Client: The target is a beta-lactamase-related domain-containing protein: MYRKRLTSALVCTTTLAVAFAPAAVMRLVVDGRLRLDDRAGEHVPQLAGHPVTVRQLLKQTSGLPEYTPLVDRSRPGASEEYLALALAEPPVFGPGEDWGYSKTDYLVLGMVIDQVSGVGFRTYVEREILTATASPPSR

The starting minibinder is: MISKEEFEKFKKNPKLVYRELIEKKEKGEPPYVEYFSEENHLFAFYDPKDDSVFVEINGKFYEFSR

Predicted structure:
């Protein structure tokens, strides 16, 4: 999995975010391109005004509802559609108030990377995290 | 990415990740570690806000502080 190209749409999107988004976020933080204290809404317009931070997403303390049971698995969807499904539900708890595993946290981290990396989440992971391909994007 | 041997050590005793990340921080190395395989996942990082280490191993979560 770690060395596979990122070609599967639905399963790869969820698996990719769970597996690689935290490491990619930390690489961006170390590079000074992202801060743990950033609100996710600074990078993800659907969360504008929402108090959740990158740190809370990494630590599973966001309280964001789980999106995966809400998805129509008969067809691929975009991250924005999945996030919208989660945000239509009441929060599980207020940000930072408790702990609760949610794949929505990883989905949002992938969207943050998508915005901050300048090249998109899949490309960033392939270049910086996965070493199985040496095919750079066009210049 | 850490070795499989290091992963197995940390899986048995997650508190050892705290020591590893503190050493990385002190050496000026990026203060996070990761391990991925078809069956296993580890991610951990040092959080300077409260001098703590967050660890996730196969969906189990830990936080260690000084």
């Amino acid at each position: 999995m770690y060395r596979k190209r990122l070609t599967s749409a639905l399963v790869c999107t969820t698996t990719l975010a769970v597996a690689f988004a935290p490491a990619a976020v930390m690489r961006l933080v170390v590079d000074g391109r992202l801060r743990l204290d950033d609100r996710a809404g600074e990078h993800v317009p659907q969360l504008a005004g929402h108090p959740v931070t990158v740190r809370q997403l990494l630590k599973q303390t966001s309280g964001l509802p789980e999106y995966t049971p809400l998805v129509d698995r008969s067809r691929p969807g975009a991250s924005e559609e999945y996030l919208a499904l989660a945000l239509a539900e009441p929060p599980v708890f207020g940000p930072g108030e408790d702990w609760g595993y949610s794949k929505t946290d990883y989905l949002v981290l992938g969207m943050v990377i998508d915005q901050v990396s300048g090249v998109g989440f899949r490309t960033y992971v392939e270049r910086e995290i996965l070493t199985a391909t040496a095919s750079p994007p066009s210049r | 990415m850490i070795s499989k041997e290091e992963f197995e050590k940390f899986k048995k005793n997650p508190k050892l990740v705290y020591r590893e990340l503190i050493e990385k921080k002190e050496k000026g190395e990026p203060p996070y570690v990761e391990y991925f395989s078809e069956e296993n996942h580890l991610f951990a990082f040092y959080d300077p806000k409260d001098d703590s280490v967050f660890v996730e191993i196969n969906g189990k979560f830990y936080e260690f502080s000084r």

Consultant: Every structure and outcome here comes from computational prediction, not from measurement.

Client: The first trial is Y32F+E34M+F43V. On binder strand 1, Y32 rests against target M26, R27 and V30, while E34 grazes target A23 and I129. On strand 2, F43 covers target P22, A23, M26 and L58.

Consultant: Predicted affinity falls sharply, and no reliable binding pose emerges. Valine may be too small for that hydrophobic patch, but the three effects can't be separated.

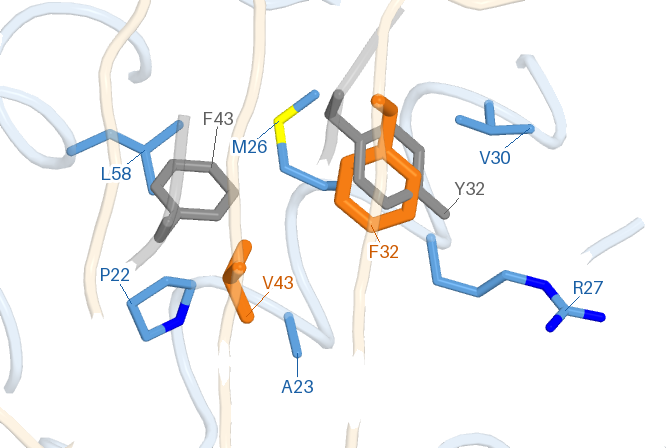
Y32F+F43V near target A23, M26, R27 and L58, with old side chains gray, new ones orange and target residues blue. Only one of the repeated predictions is pictured each time, with dashes for its possible hydrogen bonds; the discussion ignores those that don't recur across predictions.

Client: What about H41Y? This strand 2 histidine only brushes target V18 and A19.

Consultant: It is predicted to weaken binding. The binder shifts, and tyrosine just skims target V18, so the larger ring may fit poorly in this setting.

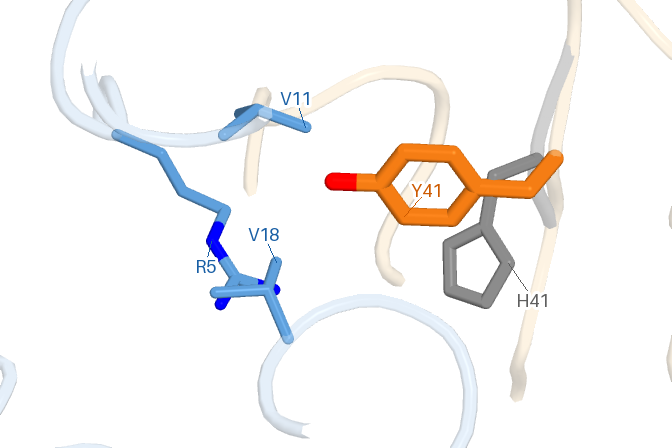
H41Y near target R5, V11 and V18, with the old binder overlaid on the new pose.

Client: Next is E34Q+P48Q+F61D. E34 grazes target A23 and I129, loop residue P48 brushes target L36, and F61, on strand 4, lies against target Q60, W99 and Y101.

Consultant: This design is much less likely to bind, by the model, and has no dependable placement. A charge beside the target's aromatic rings could be costly, though that mutation isn't isolated.

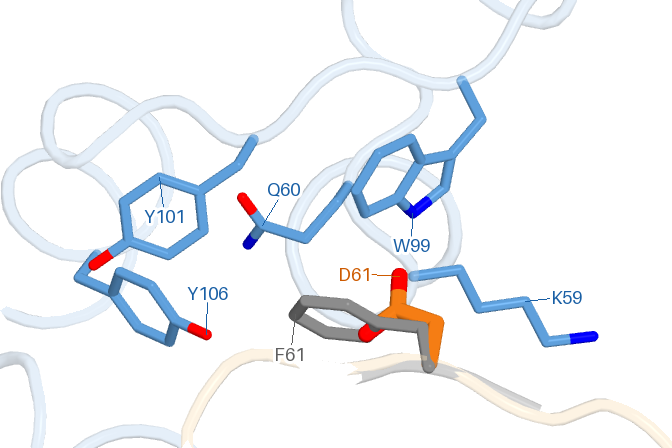
F61D overlaid on the earlier pose, near target Q60, W99 and Y101.

Client: And F61P alone, replacing that same ring beside target Q60, W99 and Y101?

Consultant: Predicted affinity rises, so this replaces the starting design as the reference, on which later trials build. Proline touches only target W99, while binder E56 gains a hydrogen bond to target Y106. Binder F43 and F54 lose some packing, but removing the ring may let the sheet settle more favorably.

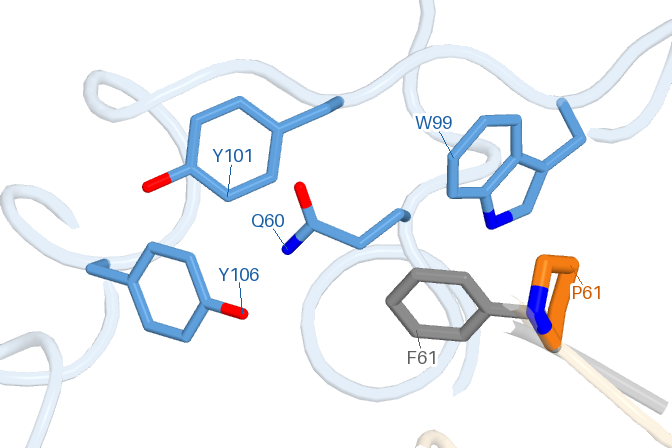
F61P beside target Q60, W99, Y101 and Y106.

Client: How does N40D+H41Y+E63F fare? Loop residue N40 and neighboring H41 have no lasting target contact here; E63, on strand 4, forms a salt bridge with target K59.

Consultant: Predicted affinity falls steeply. Without a trustworthy pose, contacts can't show which mutation is responsible.

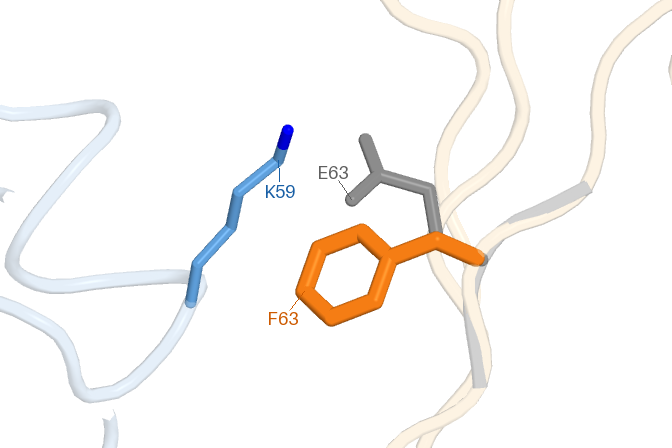
E63F overlaid on the earlier pose, beside target K59.

Client: What of Y32F alone? Y32 now touches target A23, M26, R27 and V30, and hydrogen-bonds to R27.

Consultant: It is predicted to weaken binding greatly. Phenylalanine keeps most of the packing but loses target V30 and, lacking a hydroxyl, the hydrogen bond. A polar link to target R27 may help secure this edge.

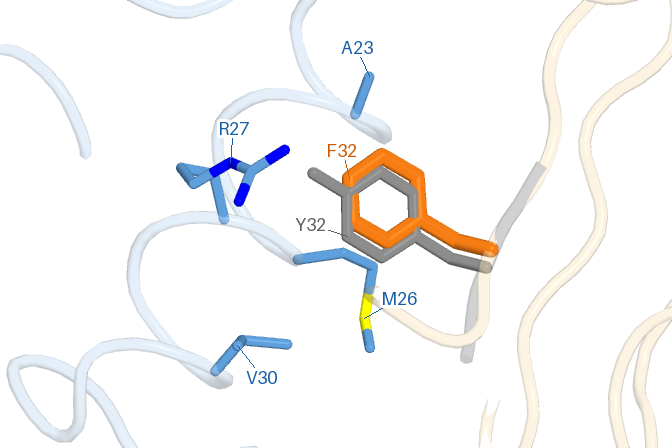
Y32F against target A23, M26, R27 and V30.

Client: And H41Y on this reference, where the histidine has no regular partner?

Consultant: The design is far less likely to bind, by the model. No credible pose appears, and no lost histidine contact explains why.

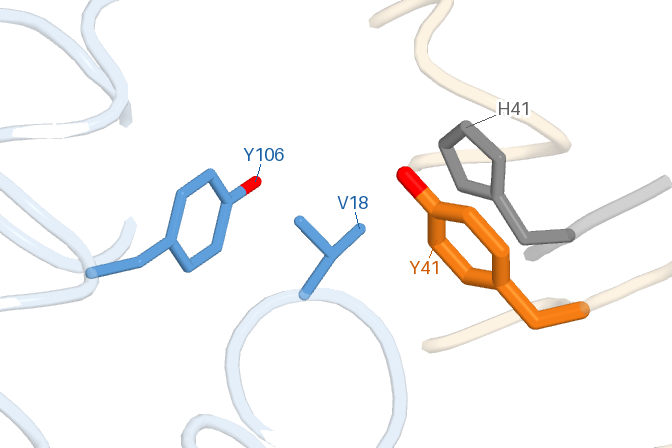
H41Y with target V18 and Y106.

Client: Then comes Y32F+N40D+H41Y. Of these, only Y32 steadily engages the target, around R27.

Consultant: Predicted affinity falls a long way, leaving the placement uncertain. Y32F and H41Y each hurt this reference alone, and N40D evidently doesn't rescue them.

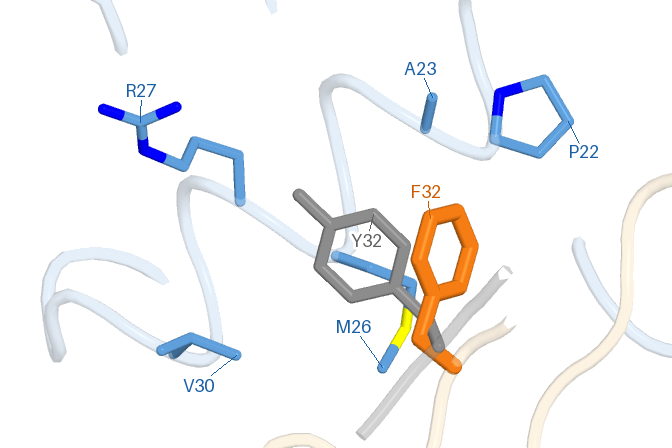
Y32F near target P22, A23, M26, R27 and V30.

Client: What does M1F do? The binder's first residue sits in a loop against target T133.

Consultant: It is predicted to weaken binding substantially. Phenylalanine reaches target F20, A23 and I129 as well as T133, but binder Y32 lets go of target R27, and binder E34 of target A23. The new packing may displace more useful interactions.

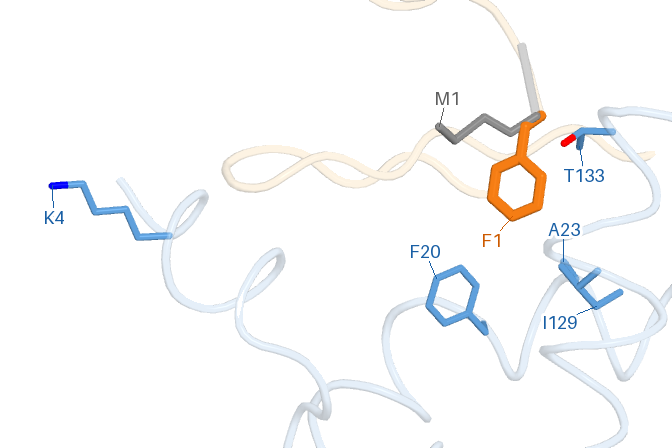
M1F among target F20, A23, I129 and T133.

Client: Next is N40D+K60E+E63F. Neither N40 nor strand 4's K60 holds the target, while E63 pairs with target K59.

Consultant: Predicted affinity rises, and all three mutations join the reference. F63 trades the salt bridge for packing against target K59, T61 and W99, plausibly because a ring suits tryptophan and lysine's hydrocarbon stem. Binder E34 forms a salt bridge with target R27 as binder Y32 releases it, and binder F36 gains target A23 and I129. D40 and E60 make no lasting contact, but their charge may contribute.

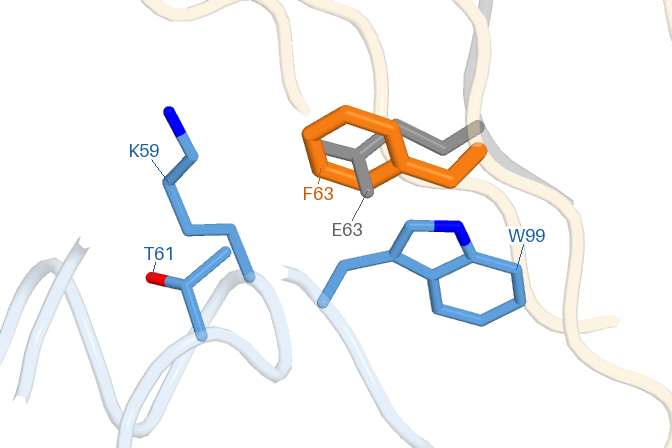
E63F near target K59, T61 and W99, with the old binder overlaid on the new pose.

Client: How about F36L+E38A+D47K? F36, on strand 1, contacts target F20, A23 and I129. Loop residue E38 has no steady partner, and D47, on strand 2, forms salt bridges with target R55 and K59.

Consultant: By the model, binding becomes much less likely. The binder sits differently, with L36 grazing target V29 and K47 hydrogen-bonding to the backbone of target V18 and A19. Lysine facing two positive residues probably disfavors the old pose, though losing the ring could matter too.

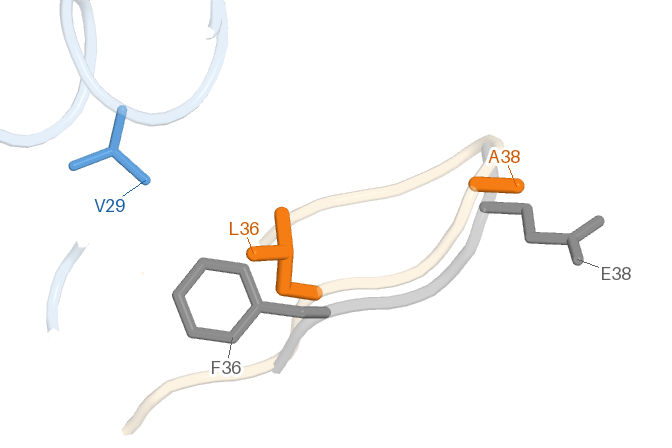
F36L+E38A with target V29, the old binder overlaid on the new pose.

Client: And H41Y, now that the histidine leans on target A19?

Consultant: Predicted affinity falls heavily, with no convincing pose. Crowding is possible, but the contacts don't establish it.

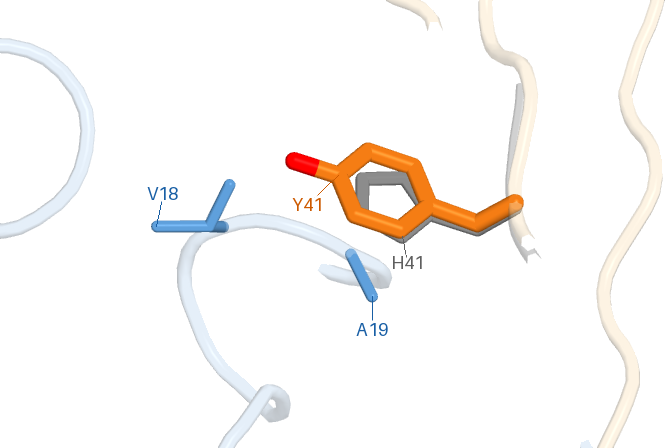
H41Y overlaid on the earlier pose, near target V18 and A19.

Client: What about F45W+K49Q+S52Q? F45, on strand 2, nestles among target M26, L36 and L58. Loop residue K49 pairs with target D37, near the like-charged R55, and S52, on strand 3, hydrogen-bonds to target K59.

Consultant: The combination is predicted to weaken binding severely, and the binder can't be placed reliably. Tryptophan may overfill the patch, or the altered polar contacts may be responsible.

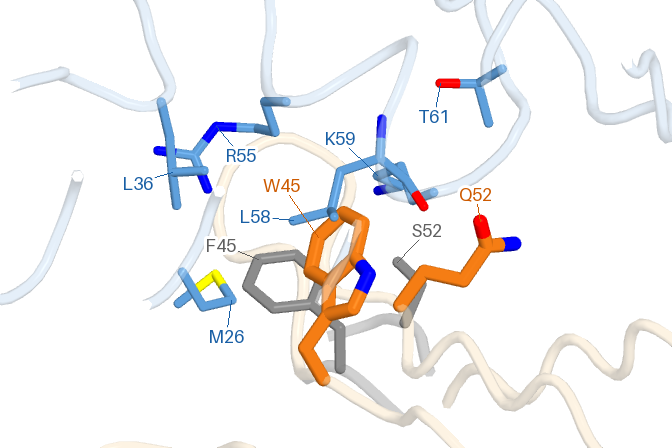
F45W+S52Q overlaid on the earlier pose, near target M26, L36, L58 and K59.

Client: What does Y32F do here, where Y32 touches only target M26?

Consultant: Predicted affinity falls sharply. F32 spreads over target A23, M26, R27 and V30, but binder E34 loses its salt bridge to target R27, and binder F36 loses target A23 and I129. Those losses seem to outweigh gains here and elsewhere.

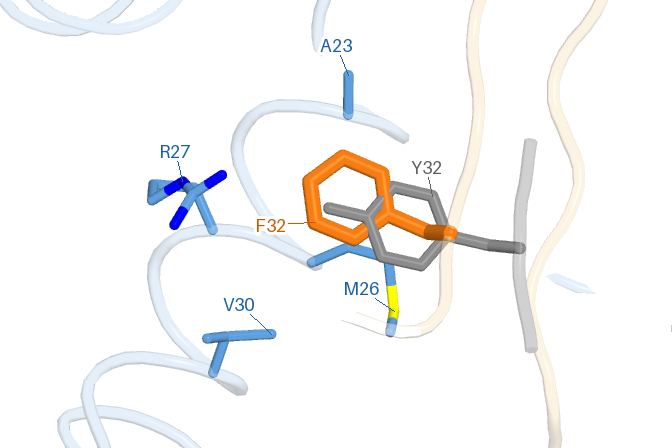
Y32F beside target A23, M26, R27 and V30.

Client: And F45M, replacing the ring among target M26, L36 and L58?

Consultant: That design is less likely to bind, by the model. Methionine touches target L58 and K59 but misses M26 and L36, and binder P30 and F43 also lose packing. A flexible chain probably fills this patch less well than phenylalanine.

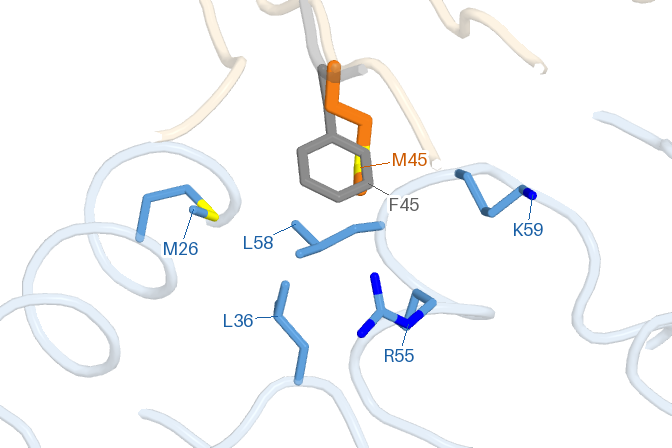
F45M near target M26, L36, L58 and K59.

Client: How does P30E+Y32F+H41Y turn out? Loop residue P30 touches target V30, Y32 target M26, and H41 target A19.

Consultant: It is predicted to strengthen binding and becomes the reference. E30 lies along target M26, V29 and V30, F32 stays on target M26, and Y41 contacts target L6 and A19. Binder E56 gains hydrogen bonds to target Y101 and Y106. Since Y32F and H41Y each hurt alone, P30E may accommodate them, but it is never tried separately.

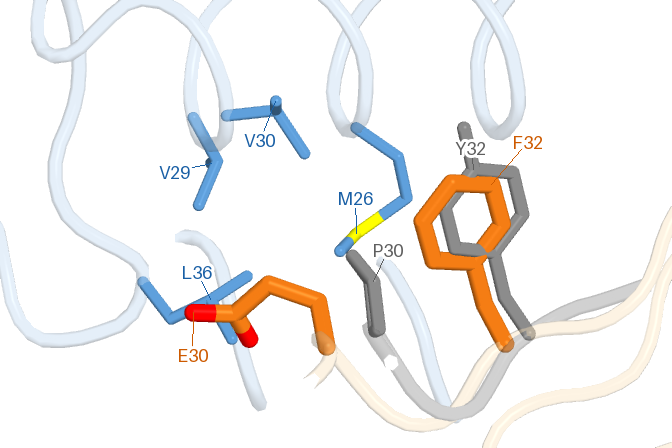
P30E+Y32F beside target M26, V29, V30 and L36.

Client: Which design is best overall?

Consultant: The one carrying P30E+Y32F+N40D+H41Y+K60E+F61P+E63F, whose predicted affinity is far above the start's: MISKEEFEKFKKNPKLVYRELIEKKEKGEEPFVEYFSEEDYLFAFYDPKDDSVFVEINGEPYFFSR

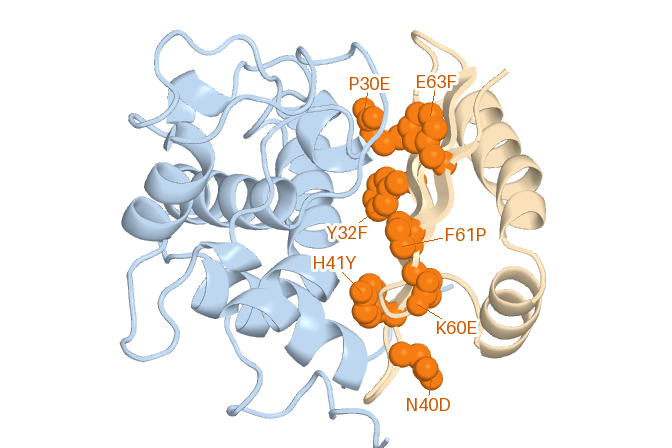
The final complex, with the target pale blue, the binder pale orange and changed side chains as orange spheres.

Client: So what does this target want from a binder?

Consultant: The predictions favor a sheet with phenylalanines at 36, 43 and 45, covering the hydrophobic surface around target F20, A23, M26 and L58. Acidic binder residues surround it: D47 pairs with target R55 and K59, D50 with target K59, E34 with target R27 and E38 with target R5, while E56 bonds to the target's tyrosines. They also favor proline at binder position 61 and, alongside D40 and E60, phenylalanine at 63 against target W99.

On the binder, they argue against methionine at 45 and phenylalanine at 1 and, less certainly, against shrinking 36 or 43, enlarging 45 or making 47 positive. Avoid introducing F32 or Y41 singly: they are favored only together with E30.